# Changing an antibody Fv against a thioredoxin-like protein

The target is a thioredoxin-like fold domain-containing protein from Anaeromyxobacter sp. PSR-1.

Target sequence: MPTIQVFGTGCAPCKTMLRNVETAVAELHLDLQVEQVTRVQKMLEAGITGTPTLMVNGEIKSVGRVLDVDAIKAILGASRAETSK

Starting Fv, numbered sequentially along each chain: VH: QVQLQESGAEVMKPGASVKISCKATGYTFTTAIIEWMKQRPGGGLEYIGEIFPGSGRIYYNEKFKGKATFTADTSSNTAYMQLSSLTSEDSAVYYCARYYGGDTYWGQGTTLTVSS VL: DIELTQSPATLSVTPGDSVSLSCRASQSVDNILHWYQQKSHEPPRLLIKYASTLISGIPSRFSGSGSGTDFTLSINSVETEDFGMYFCGQDSTGVDTFGGGTKLEIK

A model of the two together, with the target as the first chain:
């Protein structure tokens, strides 16, 4: 199962991104918790250059923009297909 | 057709607790957020917090921590808000609302009157 | 908390007039500001999401504009059904907040 991390808090689009990722996870029936990463030190260690950032299986998928639910589902669906092979 | 049906009006004494229900139909309950709002006489709206039934994530406005408690029952598609230690300042209309992708749809509201 | 300041508090107009309602945020909310209508004894109804996106079923005489801290709801040619309260609300970060409202009333 993928690890799904949303980096950032306190930015204007950050709450929307988290909400949209949670909905996408639920619609794909992924039984997992989305991890919100908010500590600056952890963001630096992960190489995060902007917020919000979506990271799936340790790979950065989006930086500095909010994605709608359908875009997130497409990203998560592609990552599932890669791991099941 | 999203519908949110809240429980009926309540008249309570100070110090009591009340539990307001919000039954959801017309969408998949686990894919959207249920928000809770308070509207006092005079029209001011306050956000109490939210629950995401799909993961159980809960966020409370700090002002309402200790006052409000959220639960959700995914088998009955119903969200609940309990208000404890009621005072006259808790007299208001309480709304649940479904949030999905920027869209909000509000329930009909529950009027709470707290009087001695 | 992000404070939303609505002005004016009351607008008195005749049906057919065009009006603009103001909402100002204490810090940038990007476009994450929404407009609601509330008639007496009814719940709020979402009119506009994300500053300018008209909700399906809302008449096209309603429009929204702005970003950052200054936002406007416009009603072109007010109809009698439009009288009531209008709120702005933001859910960009932290605690969601609402403006104090603008009452649109018949002159």

Every structure and binding outcome here is a prediction, with no experimental measurement behind it.

Round 1. All told, the variant with heavy-chain R57Q and light-chain S92K is predicted to bind far more weakly than the starting design. In that parent, R57 forms a salt bridge with target E22, and S92 rests against target A12. Glutamine gives up the charge pairing, and lysine may crowd the serine's site, but the variant has no reliable pose to test either idea.

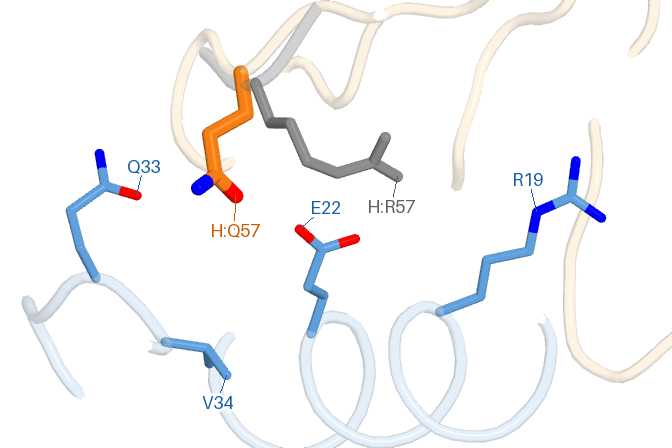
Heavy-chain R57Q overlaid on the parent's pose near target R19, E22, Q33 and V34, with the old side chain gray, the new one orange and target residues blue. Dashes in these pictures mark polar contacts in a single prediction; the text counts only contacts that most of the models share.

Round 2. Heavy-chain T30W and T31Q modify CDR-H1, and predicted affinity falls sharply. Tryptophan only grazes target A26, as threonine did. Q31 still lies against target A26 and E27 but lacks the backbone hydrogen bond to target T23, and heavy-chain F52 also loses touch with T23. A poorer fit along this helix may explain the drop.

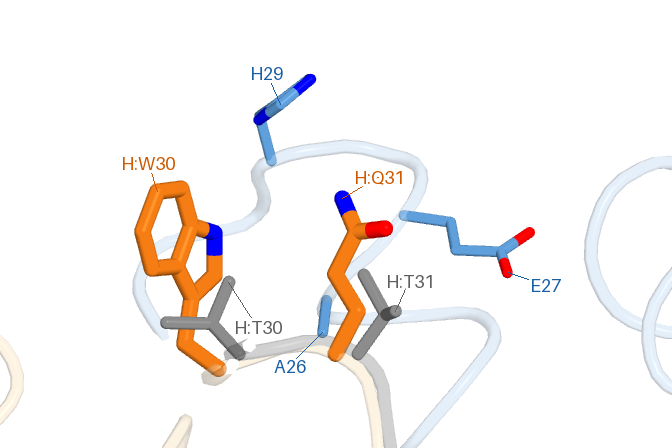
Heavy-chain T30W and T31Q beside target A26, E27 and H29.

Round 3. Heavy-chain T31V with light-chain G94E is probably tighter than the parent, by prediction. Valine, shaped much like threonine, preserves the contacts with target T23, A26 and E27. E94 keeps the backbone hydrogen bond to target K15 and adds a hydrogen bond to target T9. On the heavy chain, Y47 gains a hydrogen bond and E50 a salt bridge to K15, while R57 meets target L18. A better-held K15 may be the benefit, though neither change can be credited alone. Both carry forward into the new parent.

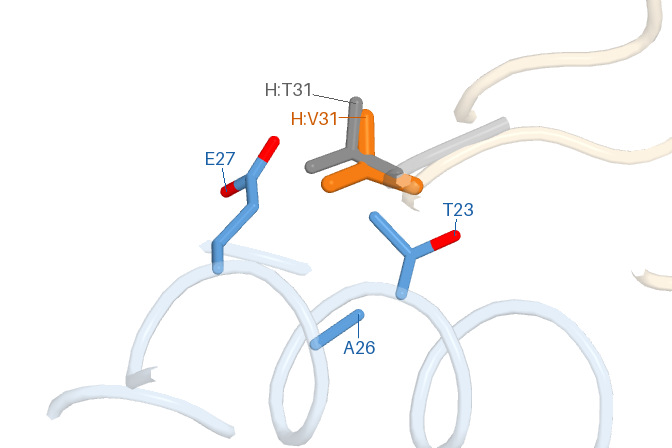
Heavy-chain T31V beside target T23, A26 and E27.

Round 4. With heavy-chain E50V and light-chain D96G, the complex is expected to form far less readily. In the parent, each of these acids forms salt bridges with target K15 and R19. Valine and glycine offer no negative charge, which probably leaves those basic residues poorly compensated. No dependable pose emerges for the variant.

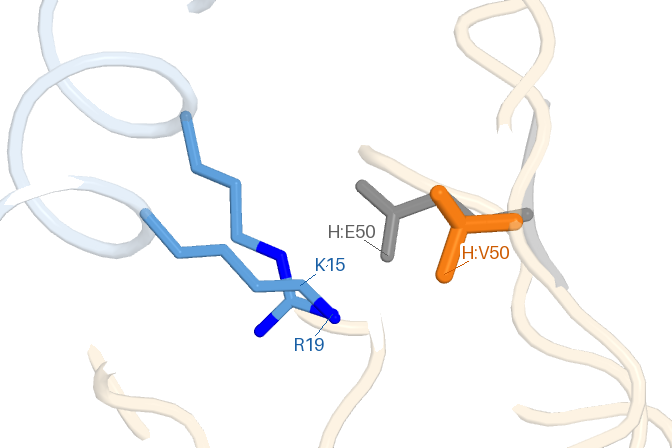
Heavy-chain E50V overlaid on the parent's pose near target K15 and R19.

Round 5. Versus the parent, heavy-chain T30W with Y100L is predicted to bind worse. W30 stays at the margin, brushing target A26 and H29. In CDR-H3, Y100 lay against target T23 and E27 and hydrogen-bonded to E27. Leucine, shorter and without a hydroxyl, retains only T23. Losing E27 is a plausible cost, although the tryptophan may contribute.

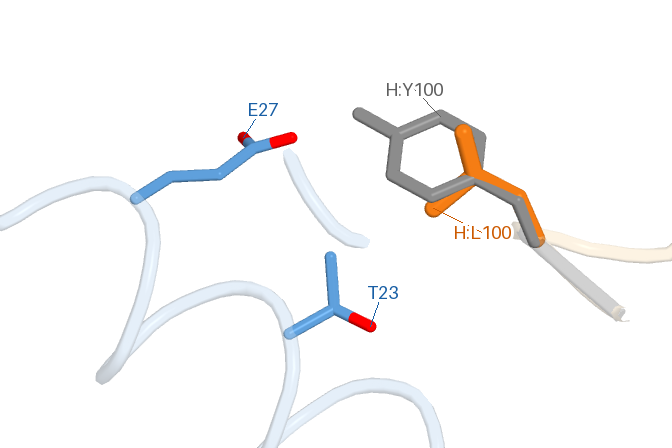
Heavy-chain Y100L beside target T23 and E27.

Round 6. Benchmarked against the parent, heavy-chain V31Y with F52L ranks far lower for predicted binding. Y31 keeps valine's contacts and adds a hydrogen bond to target H29. But where the F52 ring covered target E22, T23 and A26, leucine reaches only E22, and heavy-chain R57 leaves target L18. The lost coverage of the helix may outweigh the new bond.

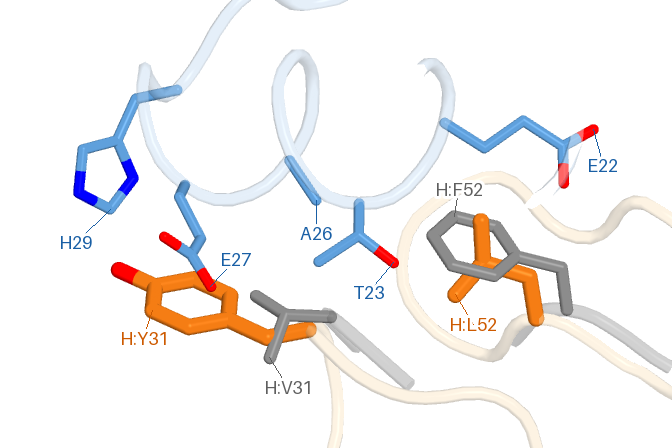
Heavy-chain V31Y and F52L with target E22, T23, A26, E27 and H29.

Round 7. The variant with heavy-chain I33Y and light-chain I32M is predicted to bind more strongly. Y33, in CDR-H1, extends isoleucine's contact with target R19 to target E22. M32, in CDR-L1, keeps target P13 and reaches target T16 and V66 as well. Heavy-chain S55 gains a hydrogen bond to E22, and heavy-chain R57 one to the backbone of target V34. The longer side chains appear to fill space left open by the isoleucines, and the pair joins the parent.

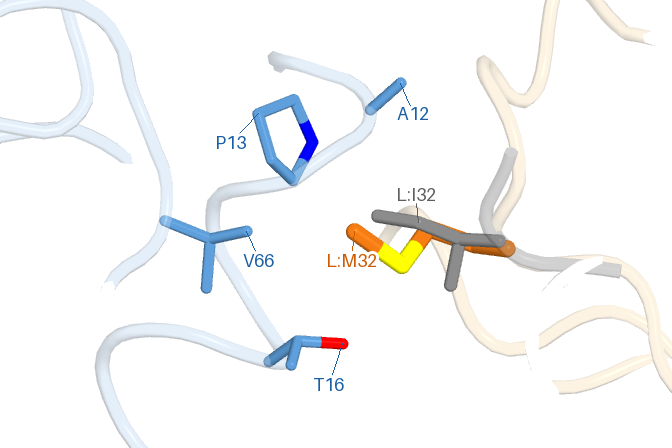
Light-chain I32M among target A12, P13, T16 and V66.

Round 8. When heavy-chain F52L and light-chain S92R go in, modelled affinity falls steeply, and no trustworthy pose remains. In the parent, F52 spans target E22, T23 and A26, while S92 touches target A12 and shares a backbone-to-backbone hydrogen bond with target K15. Arginine, like the earlier lysine, may be too long and too positive so near K15. Since F52L also appeared in round 6, either change could be responsible.

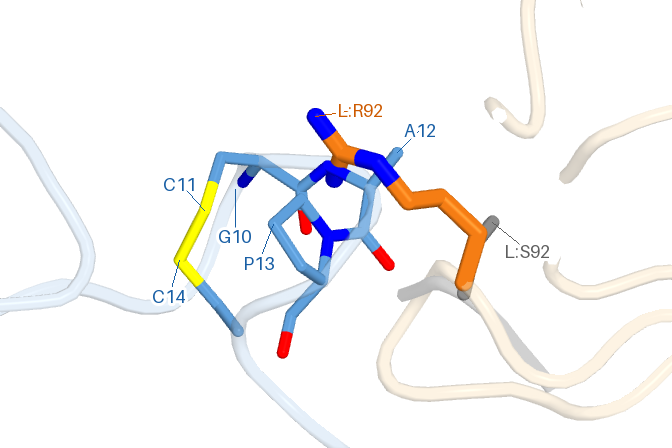
Light-chain S92R overlaid on the parent's pose near target G10, C11, A12, P13 and C14.

Round 9. Heavy-chain E35N with light-chain D96Y is modelled as much looser than the parent. E35 formed a salt bridge with target R19, which neutral asparagine hardly reaches. D96 paired with target K15 and R19, whereas tyrosine finds no stable contact. Light-chain M32 also slips off target P13. As in round 4, stripping acids from around these positive charges seems costly.

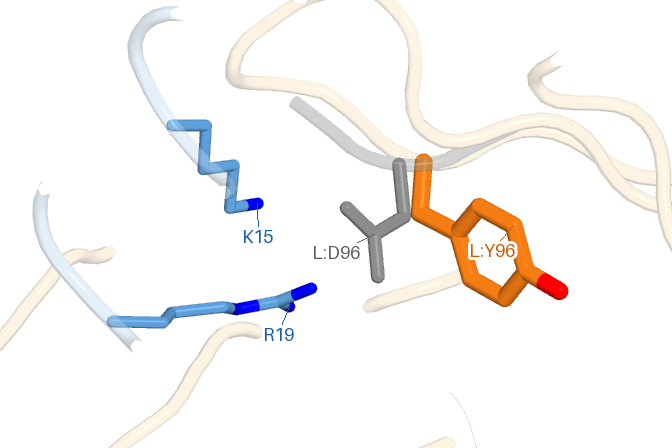
Light-chain D96Y near target K15 and R19.

Round 10. Upon heavy-chain S55K and Y99S, the complex is predicted to form less readily. K55 trades serine's hydrogen bonds with target E22 and Q33 for a salt bridge with target D31. S99 scarcely meets target R19, which the tyrosine lay against. Heavy-chain Y33 picks up a hydrogen bond to E22, but heavy-chain R57 loses its bond to target V34. The new contacts apparently do not repay the lost ones.

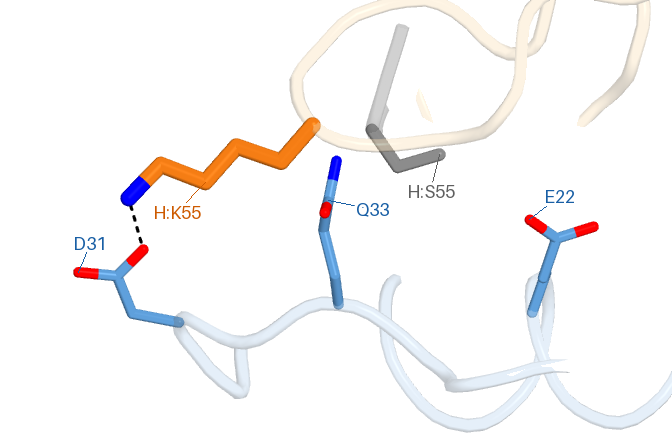
Heavy-chain S55K near target E22, D31 and Q33.

Round 11. Compared with the parent, heavy-chain R57Y with light-chain D30I is expected to bind far worse. Tyrosine keeps target L18 but gives up arginine's salt bridge with target E22 and its hydrogen bond to the target's V34 backbone. I30 touches target A12 just as aspartate did, while light-chain M32 loses target T16. Together with round 1, this suggests that arginine's charge and reach matter here.

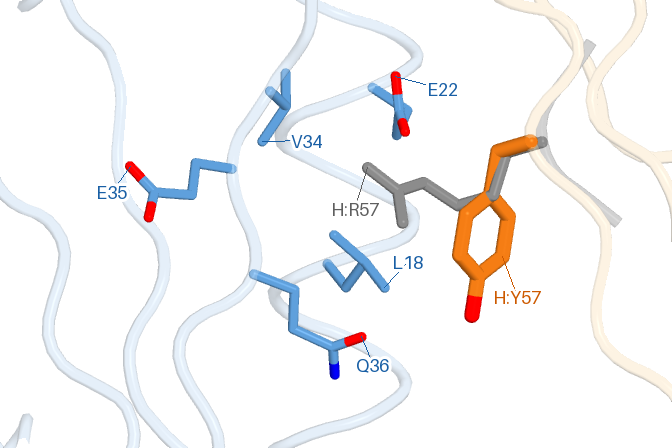
Heavy-chain R57Y near target L18, E22, V34, E35 and Q36.

Round 12. Heavy-chain E35D with E50D ranks about level with the parent for predicted binding. The shorter acids keep their salt bridges, D35 with target R19 and D50 with target K15 and R19. On the light chain, D91 and D96 lose their pairing with R19, D30 leaves target A12, and Y50 gains contact with target T16. Charge seems to matter more than length at the changed positions. The parent keeps its glutamates.

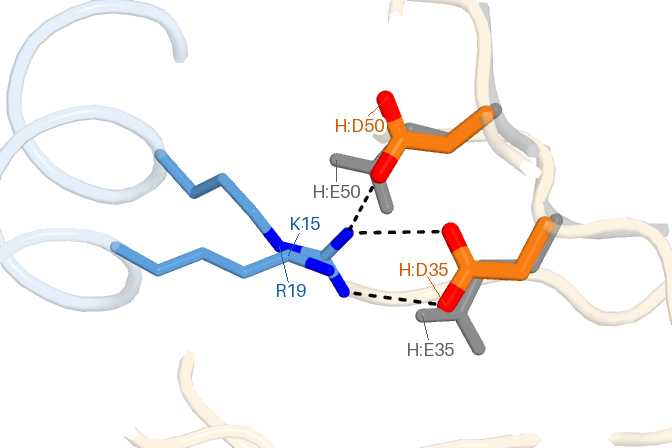
Heavy-chain E35D and E50D with target K15 and R19.

Round 13. The variant with heavy-chain Y99E and light-chain D30I is predicted to bind more weakly. E99 stays against target R19 and adds a salt bridge to it, and I30 extends from target A12 to P13. These gains do not explain the decline. Perhaps R19 already has enough acidic partners and is better served by an aromatic ring, or perhaps D30I carries the cost.

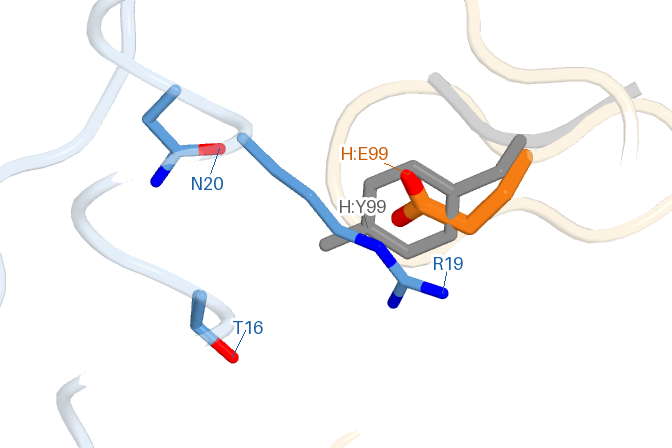
Heavy-chain Y99E near target T16, R19 and N20.

Round 14. With heavy-chain Y33L and E35Y, computed affinity drops a long way. Leucine keeps target R19 but loses target E22. Y35 touches and hydrogen-bonds to R19, yet cannot supply glutamate's charge. The hydrogen bonds that heavy-chain S55 and R57 gained in round 7 disappear, as does the contact of light-chain D30 with target A12. Lost charge and reduced coverage may both contribute.

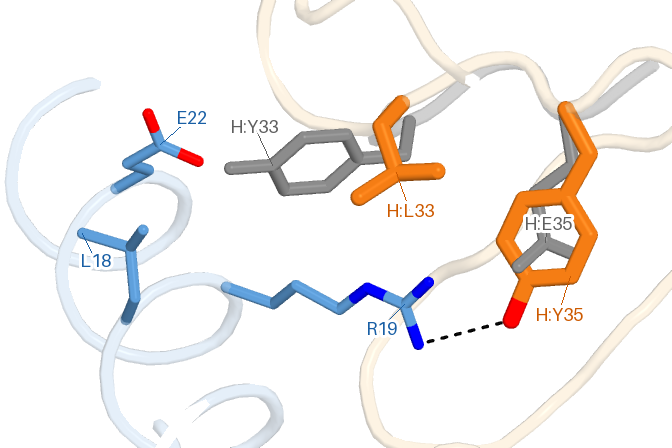
Heavy-chain Y33L and E35Y with target L18, R19 and E22.

Round 15. Heavy-chain E50K with Y99N is probably far looser than the parent, according to the prediction. K50 replaces salt bridges to target K15 and R19 with a positive charge close to K15, and N99 only skims R19. On the heavy chain, E35 loses its salt bridge to R19 and Y47 its hydrogen bond to K15. New hydrogen bonds, from heavy-chain Y33 to target E22 and light-chain Y50 to R19, seem too little to offset the likely repulsion.

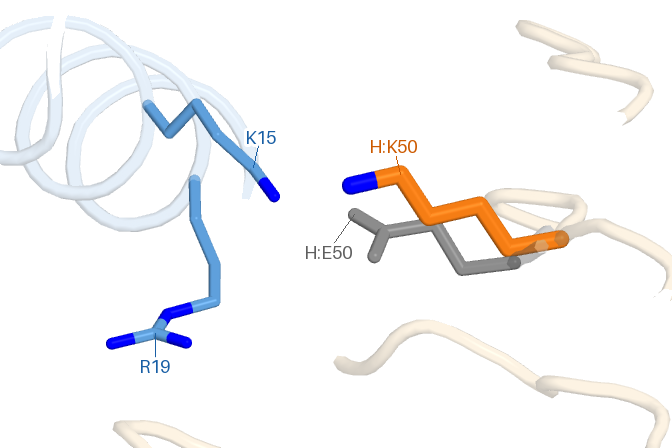
Heavy-chain E50K near target K15 and R19.

The best design overall is the round 7 variant, carrying heavy-chain T31V and I33Y with light-chain I32M and G94E. It has a confidently modelled interface and is predicted to bind far better than the start.

Final sequence: VH: QVQLQESGAEVMKPGASVKISCKATGYTFTVAYIEWMKQRPGGGLEYIGEIFPGSGRIYYNEKFKGKATFTADTSSNTAYMQLSSLTSEDSAVYYCARYYGGDTYWGQGTTLTVSS VL: DIELTQSPATLSVTPGDSVSLSCRASQSVDNMLHWYQQKSHEPPRLLIKYASTLISGIPSRFSGSGSGTDFTLSINSVETEDFGMYFCGQDSTEVDTFGGGTKLEIK

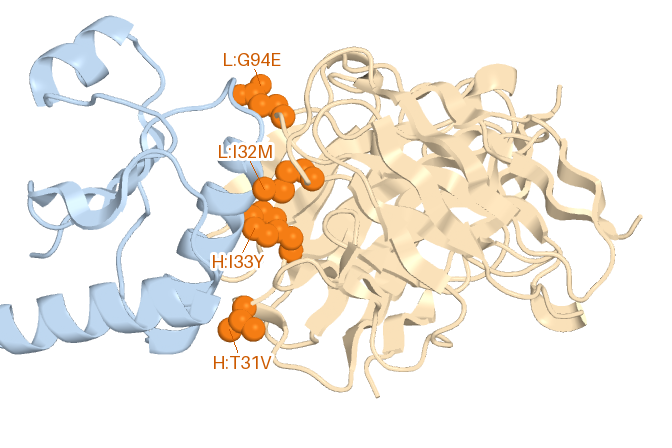
The whole final complex, with the target pale blue, the binder pale orange and side chains that differ from the start as orange spheres.

The predictions favor a binder that surrounds target K15 and R19 with acids, at heavy-chain 35 and 50 and light-chain 91 and 96. Glutamate or aspartate serves at the heavy-chain pair. Target E22 is best met by heavy-chain R57, supported by S55.

Along the target helix from R19 to E27, the models prefer aromatic rings at heavy-chain 33, 52, 99 and 100, with a compact valine at heavy-chain 31. On the light chain, they favor methionine at 32 for target P13, T16 and V66, a small serine at 92, and glutamate at 94 for target T9.

Because changes came in pairs, these single-position preferences are inferences. The predictions argue against neutralizing or reversing the acidic cluster, replacing the rings with smaller side chains, and putting long basic residues at light-chain 92. An extra hydrogen bond or salt bridge is no guarantee of tighter predicted binding, especially when established contacts are lost along the way.